User: What surface does this 66-residue minibinder cover on its target, an imm11 family protein from Terrimonas ferruginea?

Target: MTIFKLGTDFKYTDLTFIEKEDVRRFAGYKGQPIEAGASWTEEVFGLSHDQLQKGKVNDFDARCYAATLVVRQEFQEALEALLPGQVQCLPISIQEMTGKFIYVNVLNIVPAINLDGMDFKQSMEMLRGTDINFRLAAVKDQILFRDEKINNFYFCTDKFIDFAEANEIKGLKFDKAGEAR

Starting binder: MSKKEIFDLVLHKVIQFEDELAYLGPGEPPTPQEVFDALVEDVRENYPEDVAERAIAFAEEQYLNG

Folding the sequences together gives this model.
């Protein structure tokens, strides 16, 4: 069973953080519910001006950078139906774009990656490649998830790819991460 | 925090910062020293001092100098 890493389609313009400090803040979310209340700031992203000048397009529906998943708000209900109780959606805006987006925090954390018997260097080398060992029992029924050890990336199965295709969601990329056994 | 928990924490942070710094940088991969410095700043800010210093020592031994 192939497991994929969720990423961004390079055909489209990249997001930039308006504030560089937000890179660390967003990278620090570990899959626990975010206490977003009145302190949540929606104005997090802009577009890469250099890429726009080079002719990249910005009519995407979604972008994913590590565990930072941004999707047009119109897909929120479908995502919550696909992943009941497994996602937290928070409002977000992208400077210079029309329409509303959501930040999707995946709360589903599973013991997916098998590092048994590996030292630190071996683990690093496997995690950088396309042949990560996944535990089939942990991932066979999963759709979109975090790993409990490497929780700053989103992994998915063909079920999420099928969802993205059925909804014609533009802007995501699905790279082979490894195999579940 | 156990040895395994420190191992997992450092592995996670190194992978996180390798990805982050490549995203923010001039398009070149970050150096091990740049990743280590980011890890040091992060764990000192977000973890108890004893956990942070153990993570730093582990990362220095296993990532930076290993």

Expert: It covers a hydrophobic patch formed by target F120, M124, L127, I150 and F153, bordered by the positively charged R24, K30, R128 and K149. The binder's first helix supplies most of the contacts, while its second reaches target R24 and its third meets target F120. All structures and outcomes here come from computation, not measurement.

User: In the first helix, binder D8 rests against target K149, and binder D19 against target F153. Weaker or stronger: the binder with D8Q and D19E?

Expert: Neither, by prediction. Both new side chains keep the same partners, which suggests that these sites tolerate slightly longer polar residues. The starting design remains the parent sequence, on which the next mutant is built.

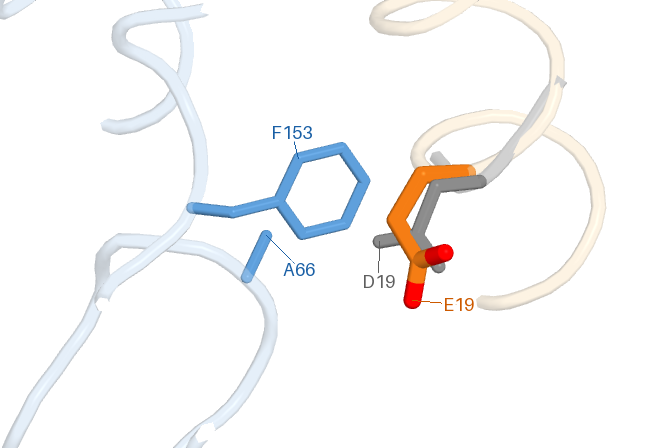
Binder D19E near target A66 and F153, with the old side chain gray, the new one orange and target residues blue. In every panel, a dashed line is a polar contact in that particular model; only those that persist from model to model count as bonds in the text.

User: Binder F7 lies against target D119 and F120, and binder D8 against target K149. Judge the mutant with F7E and D8I: does binding drop?

Expert: No, predicted binding climbs. Binder E7 only grazes target F120, I8 keeps the contact with target K149, and binder K4 gains a hydrogen bond to the backbone of target M118. Isoleucine may suit the lysine's hydrocarbon stem, but neither edit can be credited alone. Both enter the parent sequence.

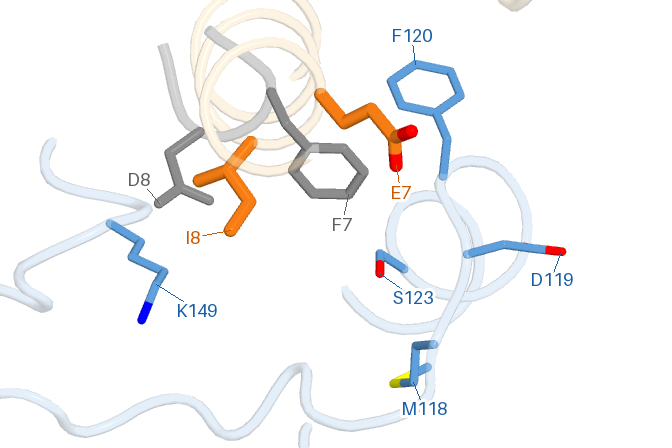
Binder F7E and D8I with target M118, D119, F120, S123 and K149.

User: Binder E18, in the first helix, forms a salt bridge with target R128. How would you tag the E18R mutant: better, worse or tie?

Expert: Worse, by a large predicted margin. Binder R18 hardly reaches target R128. The likely cause is that an attractive charge pair becomes two positive charges. The parent sequence keeps E18.

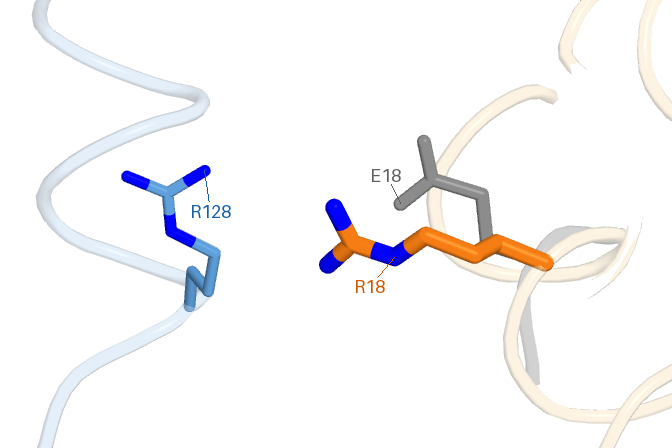
Binder E18R beside target R128.

User: Binder H12, on the same helix, touches target I150. Could H12M, together with E18Q at that salt bridge, give a tighter hold?

Expert: No, the modelled hold is far looser. Binder M12 only brushes target K30 and K149, and Q18 has little contact with target R128. Losing the salt bridge is a plausible cause, though the methionine may contribute. Neither edit is kept.

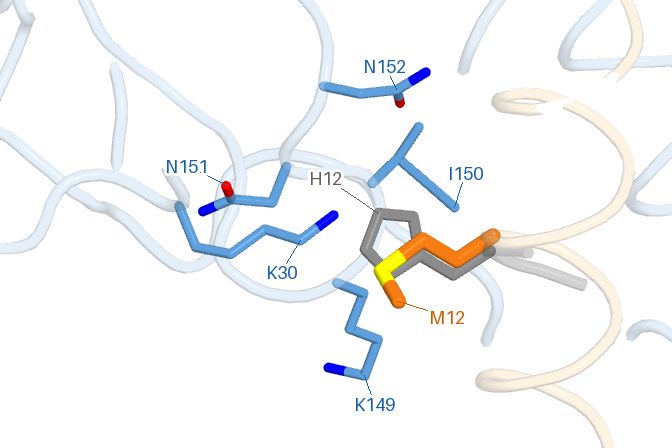
Binder H12M with target K30, K149, I150, N151 and N152.

User: Binder H12 meets target I150, and Q16, one turn along, meets target N152. What's the effect of H12A with Q16Y?

Expert: Positive, in the predictions. Binder A12 still touches target I150, while Y16 spans target A27, A66 and N152. Binder Y47, in a loop, also gains a hydrogen bond to target K30. The aromatic ring probably fills this area more fully, although its share cannot be separated from the alanine's. Both edits join the parent sequence.

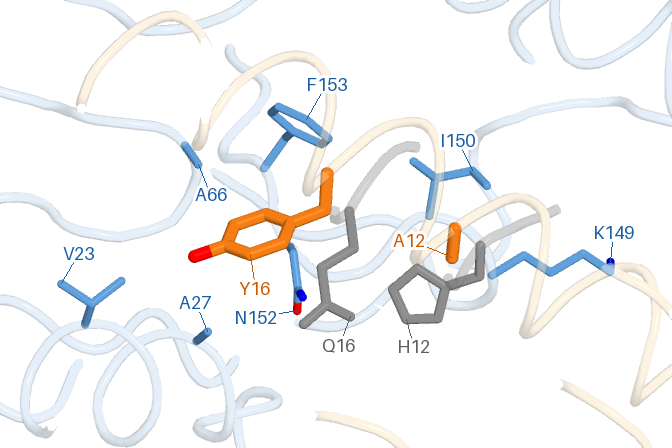
Binder Q16Y and H12A with target residues including A27, A66, I150 and N152.

User: Binder L11 sits among target F120, S123, M124, L127 and I150, and binder Y16 covers target A27, A66 and N152. Suppose L11Q and Y16S are introduced. What happens to binding?

Expert: It is predicted to weaken sharply. No reliable bound arrangement emerges, so new contacts cannot be described. A polar amide in a hydrophobic hollow and the loss of a broad ring could each be costly. The parent sequence stays as it is.

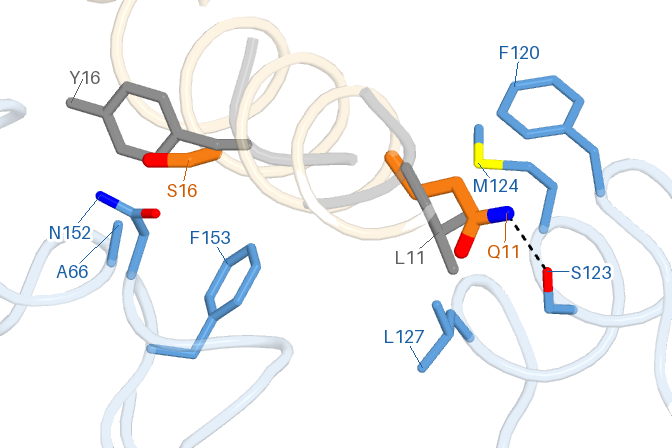
Binder L11Q and Y16S with target residues including A66, F120, M124, L127 and N152.

User: Late in the first helix, binder D19 touches target F153 and E20 just grazes target V23. Is the binder weaker or stronger with D19E and E20Q?

Expert: Neither, as computed. Binder E19 keeps target F153 and adds a salt bridge to target K5, while Q20 settles against target Y65 and A66. The contacts don't explain why these additions bring no gain. Neither edit carries forward.

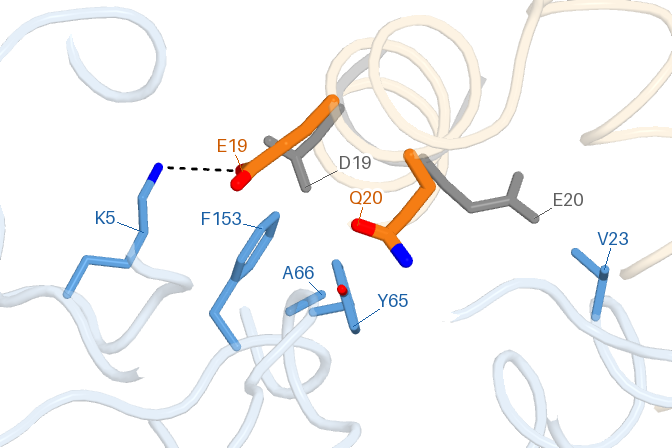
Binder D19E and E20Q with target K5, V23, Y65, A66 and F153.

User: Binder F58, in the third helix, leans on target F120, and binder E20 skims target V23. Does binding drop in the mutant with E20Q and F58Y?

Expert: No, it holds steady in the model. Binder Q20 again meets target Y65 and A66, and Y58 stays against target F120, presumably because either aromatic ring can serve there. The parent sequence is unchanged.

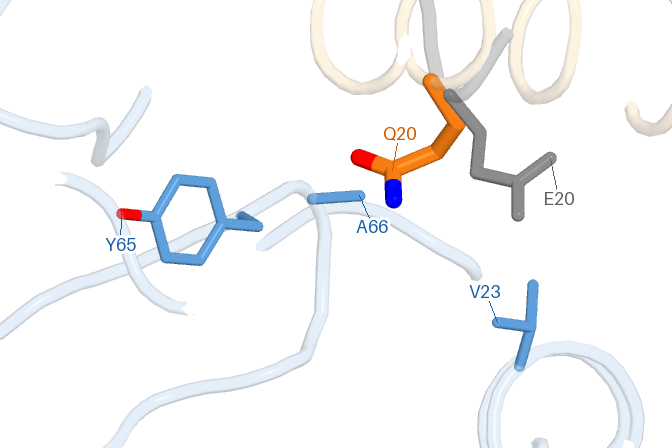
Binder E20Q near target V23, Y65 and A66.

User: Binder E41, in the second helix, lies along target R24 and forms a salt bridge with it. Better, worse or tie for E41D?

Expert: A predicted tie. The shorter D41 retains the salt bridge, so the exact side-chain length seems unimportant here. The parent sequence keeps E41.

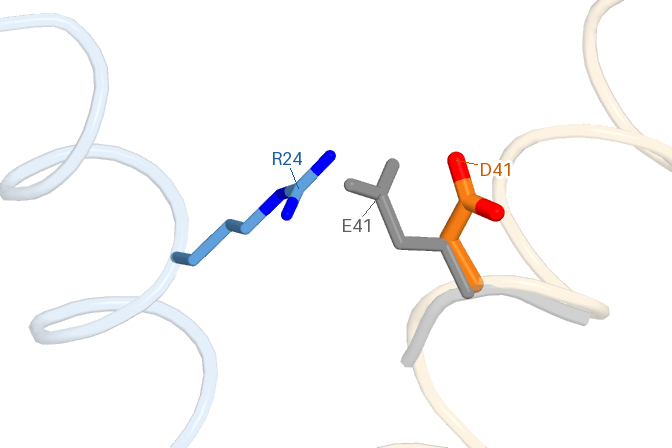
Binder E41D beside target R24.

User: Given binder E20's slight contact with target V23, could E20Q alone tighten the hold?

Expert: No, the expected hold stays similar. Binder Q20 reaches target Y65 and A66 here too, so that contact apparently offers no net benefit. The edit is not adopted.

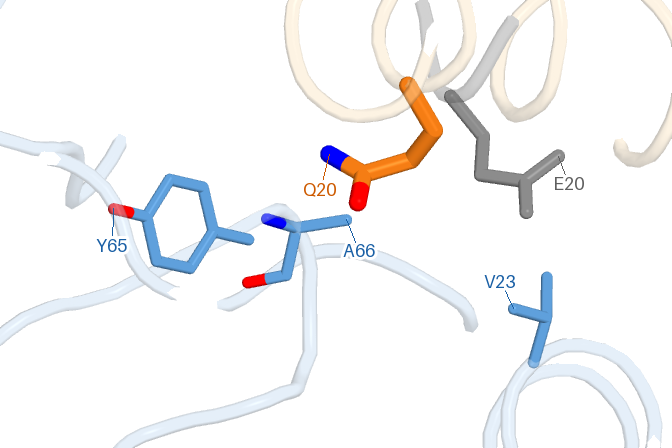
Binder E20Q with target V23, Y65 and A66.

User: Binder E45, in the second helix, also forms a salt bridge with target R24. What's the effect, of E45D combined with E20Q near target V23?

Expert: Neutral, by prediction. Binder D45 preserves the bridge, and Q20 again touches target Y65 and A66. As at binder position 41, either acid seems adequate. The parent sequence takes neither edit.

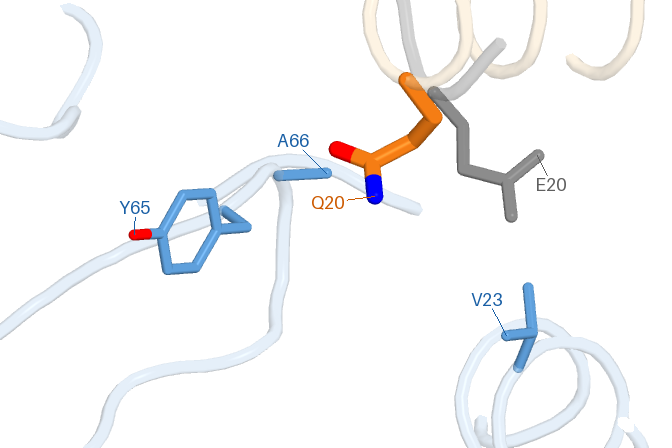
Target V23, Y65 and A66 around the binder edit E20Q.

User: Binder E18 pairs with target R128, and Q62, in the third helix, rests on target F120. Suppose the binder carries E18Q and Q62V. What happens?

Expert: Binding is expected to weaken greatly. Binder Q18 makes a hydrogen bond to target R128 and V62 still meets target F120. However, binder Y63 loses target F120 and M124, and the backbone of binder G66 loses a hydrogen bond to target K121. A neutral amide may be a poor substitute for the charged glutamate, though those other losses could matter too. Both edits are dropped.

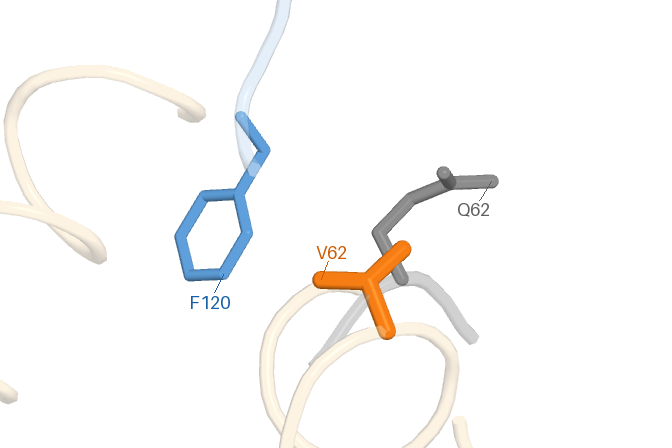
Binder Q62V beside target F120.

User: Binder P26 sits in a loop and has no consistent contact with the target. Weaker or stronger with P26G?

Expert: Stronger, as modelled. G26 has no lasting target contact either, but binder F17 now touches target R24, and binder E20 lies against target V23 and R24. Binder A12 loses target I150, and E41 keeps only its salt bridge to target R24. A more flexible loop may let the first helix settle differently, though the contacts don't establish this. P26G enters the parent sequence.

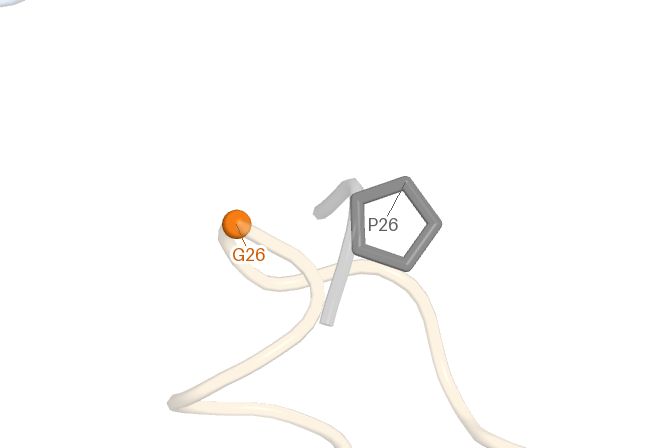
Binder P26G, with the old binder laid onto the new pose and no target residue close enough to draw.

User: Binder Y16 spans target A27, A66 and N152, and binder E18 bridges to target R128. Judge the mutant with Y16L and E18N: does binding drop?

Expert: Yes, predicted binding drops steeply. Binder L16 retains only target N152, and N18 scarcely reaches target R128. Binder E7 also loses its contacts with target F120. Reduced coverage and the missing charge pair may both contribute. Neither edit is kept.

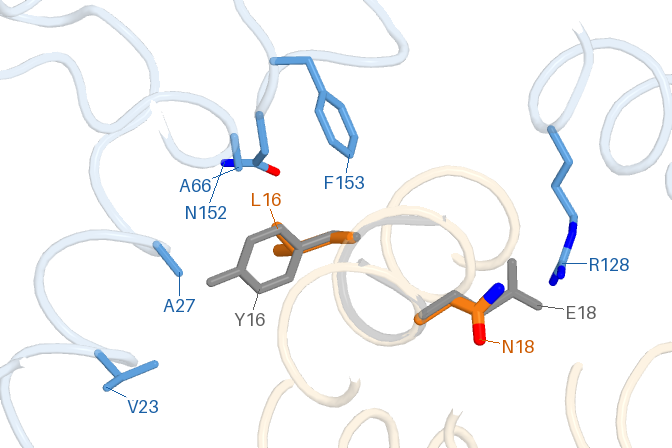
Binder Y16L and E18N with target V23, A27, A66, R128, N152 and F153.

User: In the first helix, binder K4 hydrogen-bonds to the backbone of target M118, and binder K13 sits near the similarly charged target K30. Is the mutant with K4V and K13E better, worse or a tie?

Expert: A tie, as computed. Binder V4 makes no persistent contact, E13 only brushes target K30, and binder Y47 loses its hydrogen bond to that lysine. Binder E7 also lets go of target F120. Any relief from charge repulsion may be offset by these losses. The parent sequence stands.

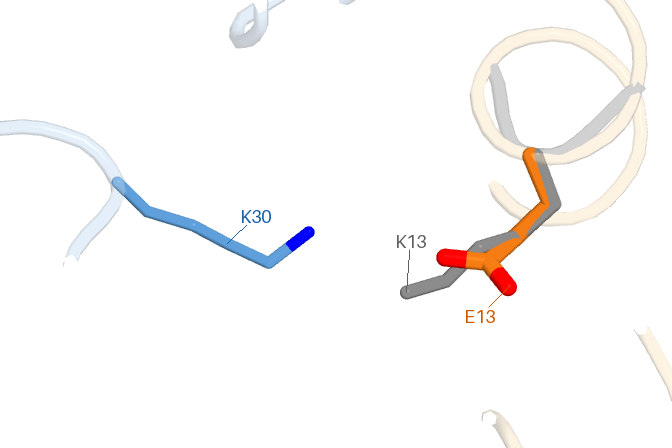
Binder K13E beside target K30.

User: Which design comes out best overall?

Expert: The one carrying F7E, D8I, H12A, Q16Y and P26G, which is predicted to bind far better than the start, with a confidently modelled interface.

Its sequence: MSKKEIEILVLAKVIYFEDELAYLGGGEPPTPQEVFDALVEDVRENYPEDVAERAIAFAEEQYLNG

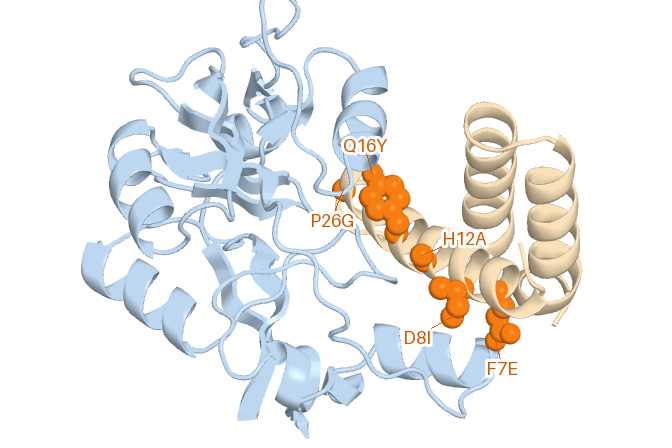
The whole final complex, with the target pale blue, the binder pale orange and side chains that differ from the start as orange spheres.

User: What does this target want from a binder?

Expert: The predictions favor a helix that sets hydrophobic L11 and I15 into the patch around target L127, with binder F58, Q62 and Y63 covering target F120. They favor glutamate at binder position 18, facing target R128: every mutant replacing it fares far worse, although only E18R isolates the position.

On the binder, they also favor a broad aromatic Y16 together with a small A12, E7 together with a hydrophobic I8, and glycine at loop position 26. Either acid serves at binder position 41 or 45 opposite target R24, and the edits at binder positions 19 and 20 bring no predicted gain. The things to avoid appear to be neutralizing or reversing the charge of binder E18, and making binder L11 polar while shrinking Y16.